# Antibody contacts on a fibronectin type-III domain of neurofascin

The surface covered by the binder is a patch of β-strands and adjoining loops on a fibronectin type-III domain of human neurofascin, where charged side chains lie among aliphatic and aromatic ones. The binder is an antibody Fv, made of VH and VL domains.

Target sequence: APDEQSIWNVTVLPNSKWANITWKHNFGPGTDFVVEYIDSNHTKKTVPVKAQAQPIQLTDLYPGMTYTLRVYSRDNEGISSTVITFMTSTAYT

Starting Fv: VH: EVQLVESGAEVKKPGSSVKVSCKASGGLSRRYAFSWVRQAPGQGLEWMGGISLIDGYENYAQKFQGRVTITADRSTSTVYMELSGLRSEDTAVYYCARANIGYSGAKLDLWGRGTLVTVSS VL: QSVLTQPPSASGTPGQRVTISCSGSSSNIGNNNVYWYQQLPGTAPKLLIYRNNKRPSGVPDRFSGSKSGTSASLAISGLRSEDEADYYCATLVGFLLRGVFGGGTKLTVL

Co-folded model of the target and the binder:
Amino acid sequence: APDEQSIWNVTVLPNSKWANITWKHNFGPGTDFVVEYIDSNHTKKTVPVKAQAQPIQLTDLYPGMTYTLRVYSRDNEGISSTVITFMTSTAYT
Amino acid sequence: EVQLVESGAEVKKPGSSVKVSCKASGGLSRRYAFSWVRQAPGQGLEWMGGISLIDGYENYAQKFQGRVTITADRSTSTVYMELSGLRSEDTAVYYCARANIGYSGAKLDLWGRGTLVTVSS
Amino acid sequence: QSVLTQPPSASGTPGQRVTISCSGSSSNIGNNNVYWYQQLPGTAPKLLIYRNNKRPSGVPDRFSGSKSGTSASLAISGLRSEDEADYYCATLVGFLLRGVFGGGTKLTVL
């Protein structure tokens, strides 16, 4: 079967108030992406990511909160990663 | 050309179940999702639920939670919607629609012709 | 009742420009792209506008969409008799697969 363009191996390295996100893809090097995530209160955030700007840091996260996330191609409709769930760590003093 | 072909019209009694099929002539690609949308006579479009072939994620409108199940069979290129506990107000045309998932939305870019389900005693 | 509010009807004469509004909230239109569907009598709906203002291949450029704040609008310029149809706005939260349609607007071409 022909290879489809895709986004895979989304990796999240969470801290208490931020998280670093990376992924693999087989698009061209000039491809832009969008990261969307929802916290447990169902507040959605949308973060545009320019080509080759990985890792991307999500900021202003709440400690100890569960988030769900997908990565999309900005310009290629119908191309998204699987859904990823992560939890930020609890805050340390 | 990809087409969505739904199963034929059905007449059902109250309290029974219906399972409508939707076959994609070009196969089921993992990059798509599918939605089921119904339209009662003289009424507007009502989203029922969907399934993502990307990861198997499912979601249903609250109104139908517990009564609707959407499944996909990639080996037969078919998506199914089963609605249980049928009532007269479930009489409607049922559409399957292919979704292209993007950020901040998804477009329903391919629709089946619709299947009439009539619930009568 | 729909959380996306459209006028139940609209009308125009051939050659005119008509607009169809879609009012929502921050949780739907405010945070999500708006899609428009045309349903000709006796047929399945057809995608008309996606991502607020983009047209799929085959949709004439006399159809245009816009979004501002928690409202969206479909404009049809150069109105033709074949434009007589029902028009639905929609938001669909892609990764949750959660969709909402407006109540629909019946457009009559006089």
């Amino acid at each position: 079967a022909p290879d489809e363009q895709s986004i895979w191996n989304v990796t999240v390295l969470p801290n208490s108030k931020w998280a670093n996100i990376t992924w693999k893809h087989n698009f061209g090097p000039g491809t832009d992406f969008v990261v969307e995530y929802i916290d447990s209160n169902h507040t959605k955030k949308t973060v545009p990511v320019k080509a080759q700007a990985q890792p991307i840091q999500l900021t202003d996260l709440y400690p100890g909160m569960t988030y769900t996330l997908r990565v999309y191609s900005r310009d290629n409709e119908g191309i998204s990663s699987t859904v990823i769930t992560f939890m930020t760590s609890t805050a340390y003093t | 050309e990809v087409q969505l072909v739904e199963s034929g019209a059905e007449v059902k009694k109250p309290g029974s179940s219906v399972k409508v099929s939707c076959k994609a002539s070009g196969g089921l690609s993992r990059r798509y999702a599918f939605s089921w949308v119904r339209q009662a006579p003289g009424q507007g479009l009502e989203w029922m639920g969907g399934i993502s072939l990307i990861d198997g994620y499912e979601n249903y409108a609250q109104k139908f939670q517990g009564r609707v199940t959407i499944t996909a069979d990639r080996s037969t290129s078919t998506v199914y919607m089963e609605l249980s506990g049928l009532r007269s107000e479930d009489t409607a045309v049922y559409y399957c629609a292919r979704a292209n998932i993007g950020y901040s939305g998804a477009k329903l870019d391919l629709w089946g012709r619709g299947t009439l389900v009539t619930v009568s005693s | 009742q729909s959380v996306l509010t459209q006028p139940p009807s609209a009308s125009g004469t051939p050659g005119q420009r008509v607009t169809i509004s879609c009012s929502g909230s921050s949780s739907n239109i405010g945070n999500n792209n708006v899609y428009w569907y045309q349903q000709l009598p006796g047929t399945a709906p057809k995608l008309l506008i996606y991502r607020n203002n983009k047209r799929p291949s085959g949709v004439p450029d006399r159809f245009s969409g816009s979004k501002s704040g928690t409202s969206a609008s479909l404009a049809i310029s150069g109105l033709r008799s074949e434009d007589e149809a029902d028009y639905y706005c929609a938001t669909l939260v892609g990764f949750l697969l959660r969709g909402v349609f407006g109540g629909g607007t019946k457009l009559t071409v006089l």

All structures are models, and the effects on binding are computed estimates that no experiment has tested. Numbering is sequential along each chain rather than by an antibody scheme. Binder residues are labelled VH or VL, and unlabelled residues belong to the target. Each candidate is compared with the parent sequence, the best design up to that point.

## The heavy-chain loops and their VL neighbours

The first candidate combines VH Ile54Glu with VL Leu96Met and ranks far worse. In the starting Fv, VH Ile54 of CDR-H2 rests on Thr82, and VL Leu96 of CDR-L3 on Ile38. The candidate has no reliably modelled binding mode, so its contacts are unknown, although a carboxylate may be a poor substitute at a nonpolar contact.

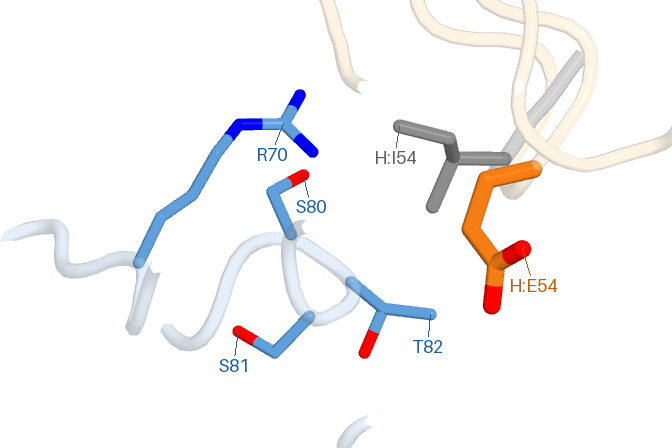
VH Ile54Glu overlaid on the parent pose near Arg70 and Thr82, with the old side chain gray, the new one orange and target residues blue. In every panel, a dashed line is a polar contact in that particular model; some don't hold up in repeat predictions, and the text doesn't count them.

VH Arg31Val, VL Tyr50Leu and VL Gly94Ser are together predicted to be very harmful. VH Arg31 only grazes Gly78 and Ile79, VL Gly94 brushes Tyr72, and the framework residue VL Tyr50 has no stable contact. Such light contacts do not explain why the model fails to place this Fv.

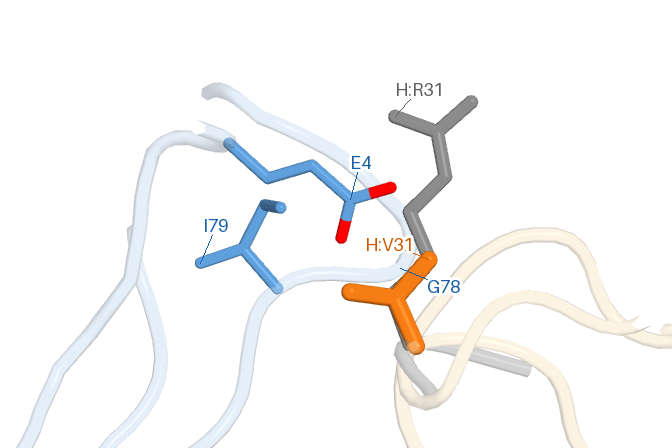
VH Arg31Val overlaid on the parent pose near Glu4, Gly78 and Ile79.

A candidate with VH Asp55Trp, VH Tyr103Ile and VL Arg51Lys ranks far worse, with an uncertain orientation. In the parent sequence, VH Asp55 forms a salt bridge with Arg70, VH Tyr103 lies against Val34, Glu36, Tyr72 and Arg74, and VL Arg51 pairs with Glu77. Removing both a complementary charge and a broad ring could account for the result.

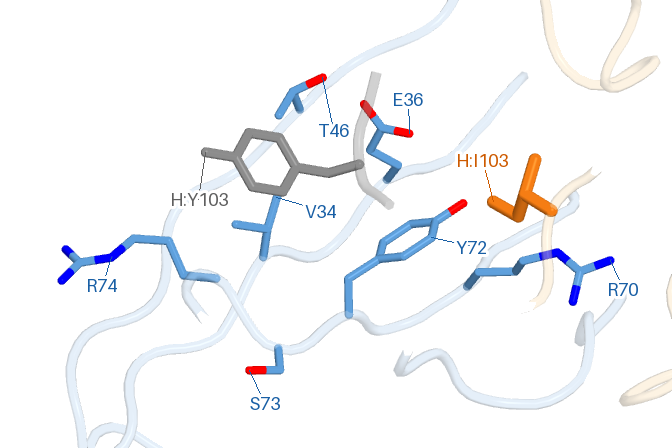
VH Tyr103Ile overlaid on the parent pose among Val34, Glu36, Tyr72 and Arg74.

The pair VH Ala33Gly and VH Asn100Arg ranks better. VH position 33 makes no lasting contact in either form. In CDR-H3, VH Asn100 merely skims Glu77 and Gly78, whereas the arginine lies along Glu77 and hydrogen-bonds to its backbone. A long, positive side chain plausibly suits this acidic spot, though the glycine may also contribute. VH Ile101 loses its packing on Tyr72, and VL Leu96 its packing on Ile38. Both mutations enter the parent sequence.

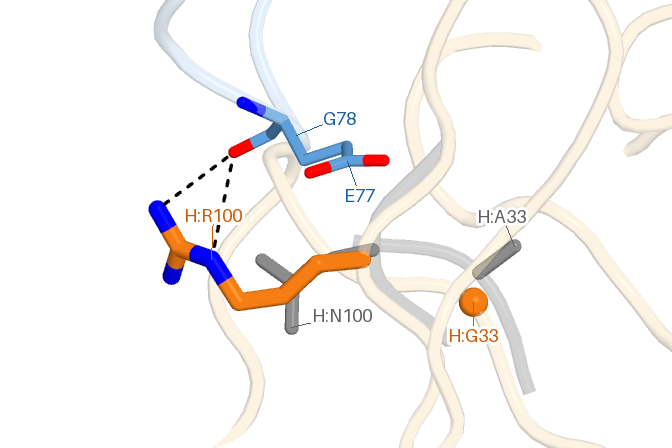
VH Asn100Arg and VH Ala33Gly, shown with Glu77 and Gly78.

Combining VH Ile54Asn, VH Ile101Trp and VL Gly94Ala is predicted to be strongly harmful. VH Ile101 shares a backbone hydrogen bond with Gly78, VH Ile54 now only brushes Arg70 and Ser80 to Thr82, and VL Gly94 has no regular partner. No dependable complex emerges, and the contacts single out no cause.

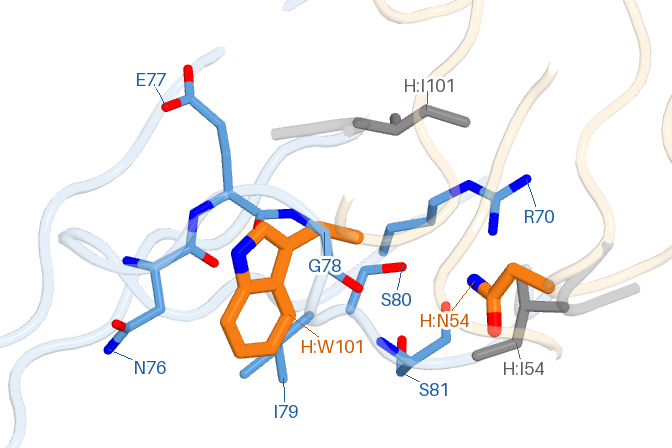
VH Ile101Trp and VH Ile54Asn overlaid on the parent pose near Arg70, Gly78 and Ser80.

With VH Arg31Leu, VH Tyr103Phe and VL Leu96Ile, the Fv ranks far worse and cannot be placed with confidence. VH Arg31 in the current parent pairs with Glu4 and leans on Ile79, and leucine cannot keep that salt bridge. Phenylalanine retains the ring of VH Tyr103 but not its hydroxyl, while VL Leu96 has no steady contact to lose.

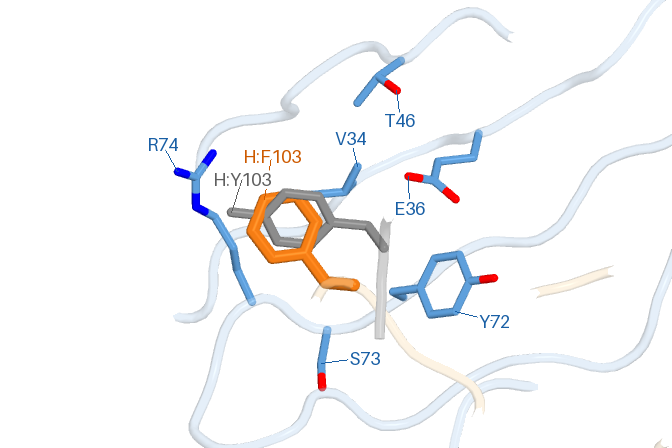
VH Tyr103Phe beside Val34, Glu36, Tyr72 and Arg74.

## The central strands and the Glu77 loop

VH Tyr103Ser, VL Arg51Phe and VL Phe95Tyr together rank far worse, leaving the binding mode unresolved. Serine is too small to cover the surface beneath VH Tyr103, and phenylalanine cannot reproduce the salt bridge from VL Arg51 to Glu77. The hydroxyl added to VL Phe95, which sits against Ile38 and Thr68, cannot be judged separately.

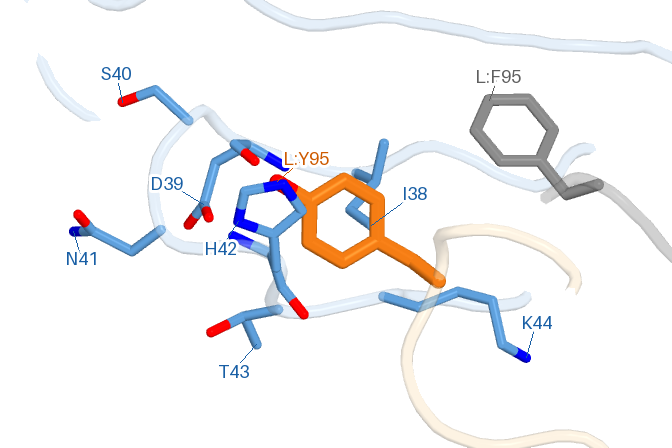
VL Phe95Tyr overlaid on the parent pose near Ile38, His42 and Lys44.

The set VH Arg31Leu, VH Gly102Asp and VL Arg51Lys is predicted to be very harmful and yields no trustworthy pose. It removes the charge that pairs with Glu4, shortens the VL side chain that pairs with Glu77, and adds an acid where VH Gly102 grazes Tyr72 and Glu77. A poorer charge match is a reasonable inference.

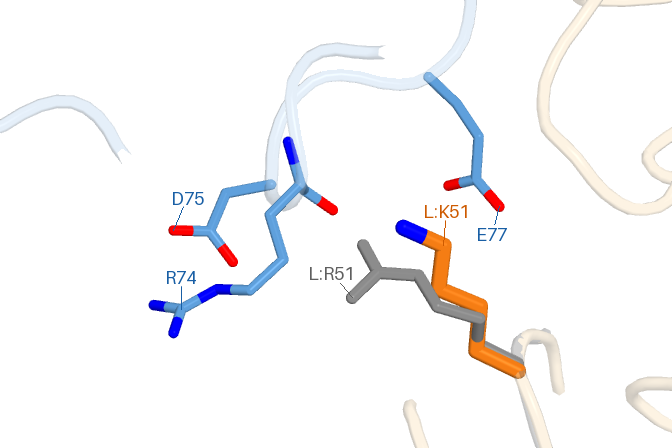
VL Arg51Lys overlaid on the parent pose near Arg74, Asp75 and Glu77.

A candidate carrying VH Ile54Gln, VH Arg100Asp and VH Tyr103Arg ranks far worse, with no settled position on the target. Aspartate reverses the charge of the VH residue lying along Glu77, and arginine replaces a ring that touches Arg74, so either site might suffer repulsion. VH Ile54 has only marginal contacts beforehand.

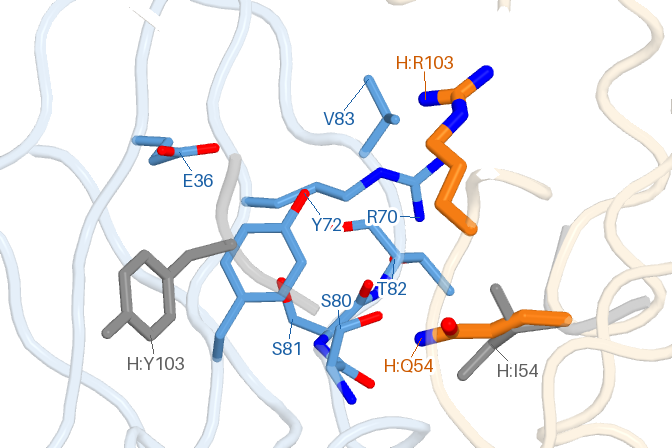
VH Tyr103Arg and VH Ile54Gln overlaid on the parent pose near Glu36, Arg70, Tyr72 and Thr82.

Introducing VH Gly102Tyr, VL Tyr50Ala and VL Leu96Asn is predicted to be highly harmful, and the modelled docking is unreliable. VL Tyr50 now packs against Glu77, which alanine is unlikely to reach, and a ring at VH position 102 may crowd Tyr72 and Glu77. VL Leu96 offers no persistent contact to explain the change.

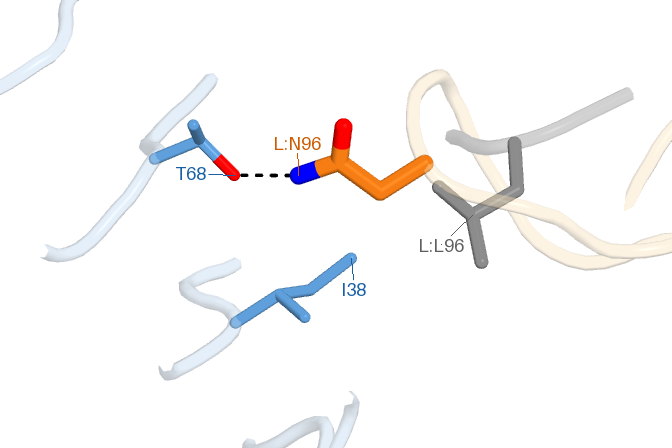
VL Leu96Asn near Ile38 and Thr68.

The adjacent mutations VH Ile101Pro and VH Gly102Lys rank far worse and give no credible complex. VH Ile101 bonds to Gly78 through its backbone. Proline lacks an amide hydrogen and restricts the chain, while replacing glycine removes further freedom, so CDR-H3 may no longer fit the target loop.

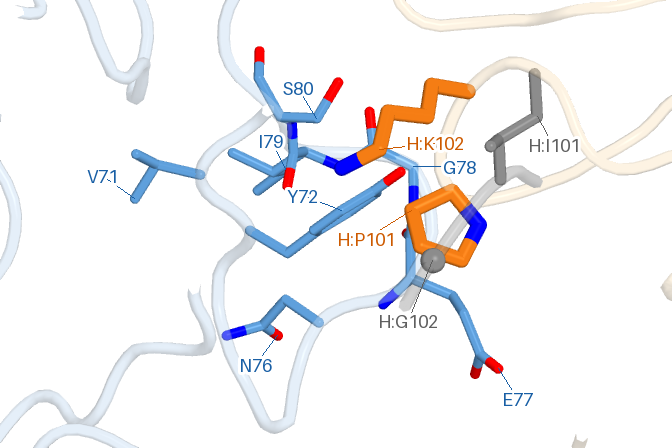
VH Ile101Pro and VH Gly102Lys overlaid on the parent pose near Tyr72, Glu77 and Gly78.

VH Ser52Leu, VH Ile101Trp and VL Asn32Asp together rank far better. VH Trp101 keeps the backbone bond to Gly78 and spreads its indole over Tyr72, Gly78 and Ser80. In CDR-L1, VL Asp32 turns a glancing contact with Lys44 into a salt bridge, while VH Leu52 just reaches Arg70, where serine had no stable contact.

The Fv also shifts. VH Arg30 and VH Arg31 gain hydrogen bonds to the backbones of Gln5 and Glu77, respectively, and VH Ile54 meets Ile79. VH Arg100 gives up its backbone bond to Glu77, and VH Tyr103 leaves Glu36 and Tyr72. Wider packing and a new charge pair probably help, but the same tryptophan appeared in an earlier candidate that ranked far worse, so its value may depend on the accompanying mutations. All three pass into the parent sequence.

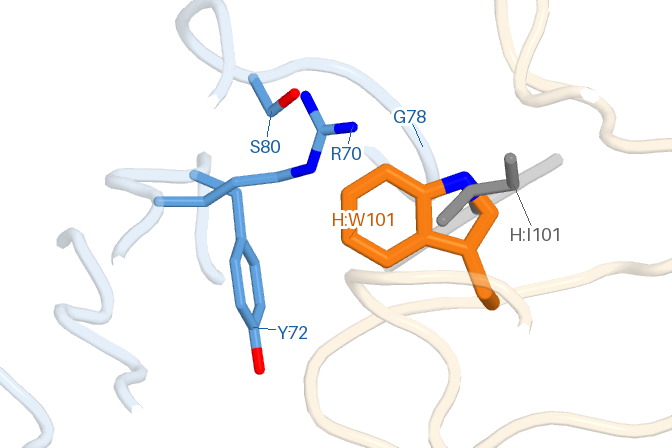
VH Ile101Trp among Arg70, Tyr72, Gly78 and Ser80.

## The aromatic contacts and the interface rim

Together, VH Arg100Lys, VL Val93Trp and VL Phe95His are predicted to be very harmful. VH Lys100 still touches Glu77 but lacks the salt bridge that arginine makes in this parent. VL His95 hydrogen-bonds to Glu36 and Thr68, yet loses phenylalanine's packing on Tyr37 and Lys44 and its backbone bond to Arg70. VL Trp93 adds packing on Ile38 and Lys44, apparently without making up the difference.

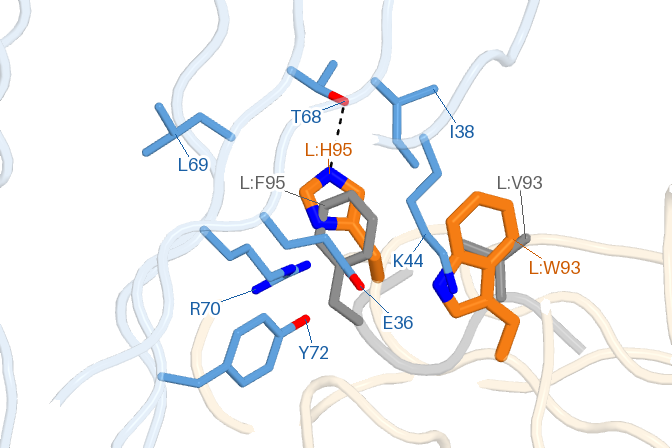
VL Phe95His and VL Val93Trp near Glu36, Ile38, Lys44, Thr68 and Arg70.

The candidate with VH Leu52Tyr and VH Tyr103Ala ranks worse. Either residue at VH position 52 only brushes Arg70. VH Tyr103 covers Val34, Thr46 and Arg74, whereas alanine retains just Arg74. Lost ring packing is the likelier cause, though VH Ile54 also slips off Ile79.

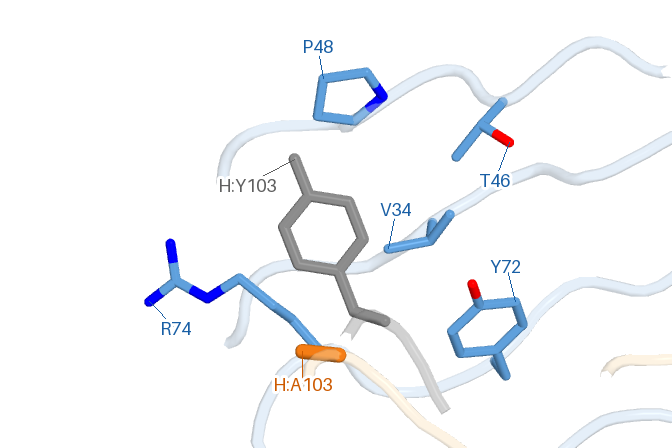
VH Tyr103Ala near Val34, Thr46 and Arg74.

Making VH Leu52Ser, VH Trp101Gly and VH Asp109Gln gives a candidate that ranks far worse and has no well-defined pose. VH Leu52 contributes little direct contact and VH Asp109 none that persists, so suspicion falls on removing the indole from Tyr72, Gly78 and Ser80.

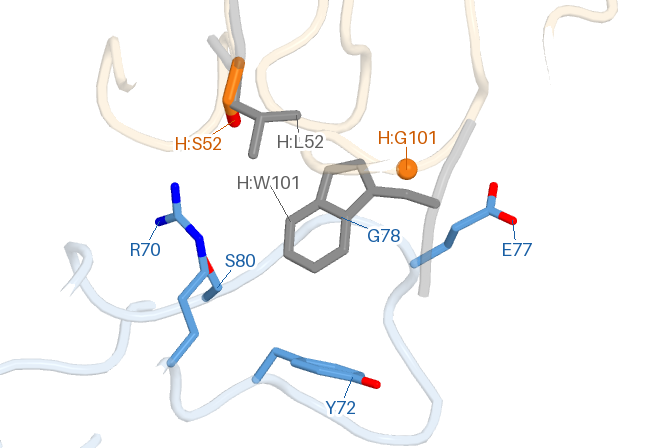
VH Trp101Gly and VH Leu52Ser overlaid on the parent pose near Arg70, Tyr72, Gly78 and Ser80.

The combination of VH Arg31Tyr, VH Trp101Gln and VH Gly102Val is predicted to be strongly harmful. VH Tyr31 trades arginine's contacts with Glu77 and Gly78 for Gln5 and Ile79. VH Gln101 keeps neither the indole's packing nor the backbone bond to Gly78, and VH Val102 loses a faint contact with Tyr72. With VH Arg100 no longer packed against Glu77, the hold on this loop appears to loosen.

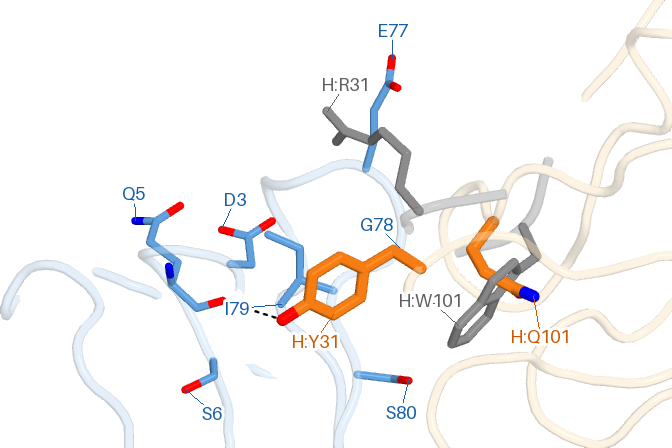
VH Arg31Tyr and VH Trp101Gln near Gln5, Glu77, Gly78 and Ile79.

VH Ile54Val, VH Tyr57Ile and VL Phe95Trp jointly rank far worse. The shorter VH Val54 loses firm packing on Ile79 and Ser80, while VH Ile57 keeps the contact with Val83. VL Trp95 gains hydrogen bonds to Glu36 and Tyr72 but, like histidine, gives up Tyr37, Lys44 and the backbone bond to Arg70. Phenylalanine may fit this site better than rings bearing polar groups.

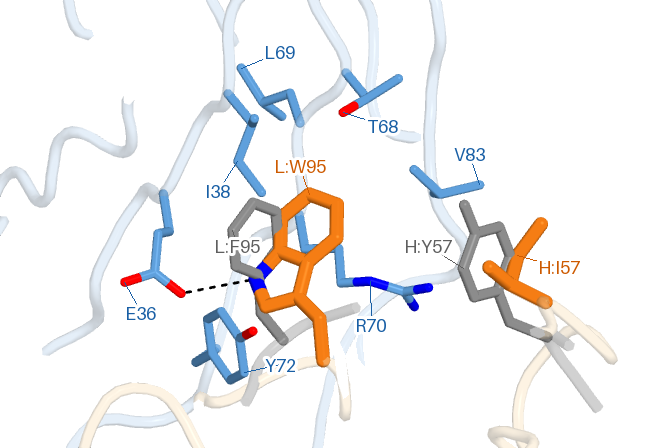
VL Phe95Trp and VH Tyr57Ile near Glu36, Ile38, Arg70, Tyr72 and Val83.

A candidate with VH Arg30Ser, VL Ser27Tyr and VL Val93Pro is predicted to be very harmful. VH Ser30 loses arginine's bond to the Gln5 backbone and its packing on Ile79. VL Tyr27 loses light contacts with Asn41 and His42, and VL Pro93 grazes Lys44 as valine does. VH Ile54, VH Tyr57 and VH Trp101 also shed contacts, suggesting that changes at the rim reach the centre.

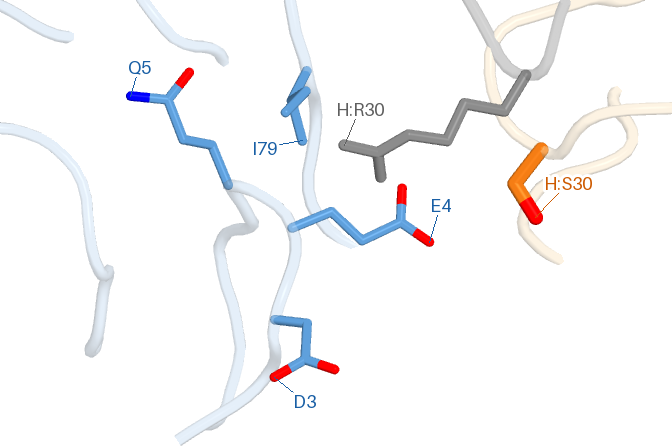
VH Arg30Ser near Asp3, Glu4, Gln5 and Ile79.

## The assembled interface

The best design carries VH Ala33Gly, VH Ser52Leu, VH Asn100Arg, VH Ile101Trp and VL Asn32Asp. It ranks far better than the starting Fv, and its interface is modelled with confidence.

Final Fv: VH: EVQLVESGAEVKKPGSSVKVSCKASGGLSRRYGFSWVRQAPGQGLEWMGGILLIDGYENYAQKFQGRVTITADRSTSTVYMELSGLRSEDTAVYYCARARWGYSGAKLDLWGRGTLVTVSS VL: QSVLTQPPSASGTPGQRVTISCSGSSSNIGNDNVYWYQQLPGTAPKLLIYRNNKRPSGVPDRFSGSKSGTSASLAISGLRSEDEADYYCATLVGFLLRGVFGGGTKLTVL

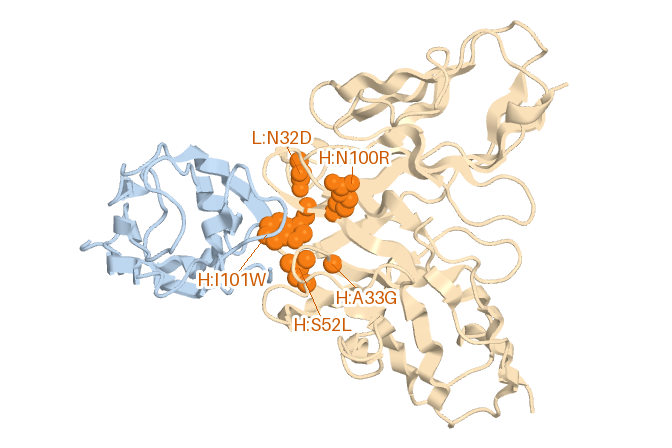
The final complex, with the target pale blue, the binder pale orange and side chains that differ from the start as orange spheres.

The predictions favor nonpolar packing surrounded by matched charges. VH Trp101 supplies a broad ring over Tyr72, Gly78 and Ser80, VH Tyr103 covers Val34, Thr46 and Arg74, and VL Phe95 lies between Ile38 and Arg70. VH Ile54 adds aliphatic contact with Ile79. Around them, arginines at VH positions 30, 31 and 100 engage Gln5 and the Glu77 loop, while aspartates at VH position 55 and VL position 32 pair with Arg70 and Lys44.

The models argue against shrinking these rings, adding polar groups at VL position 95, removing or reversing the paired charges, and replacing VH Gly102. Because every candidate changes several residues, these preferences rest on combinations rather than isolated mutations. For this target, the predictions favor a binder that covers the strands with aromatic side chains, meets Glu77 with arginine and the basic residues with acids, and preserves its backbone bonds to Gly78 and Arg70.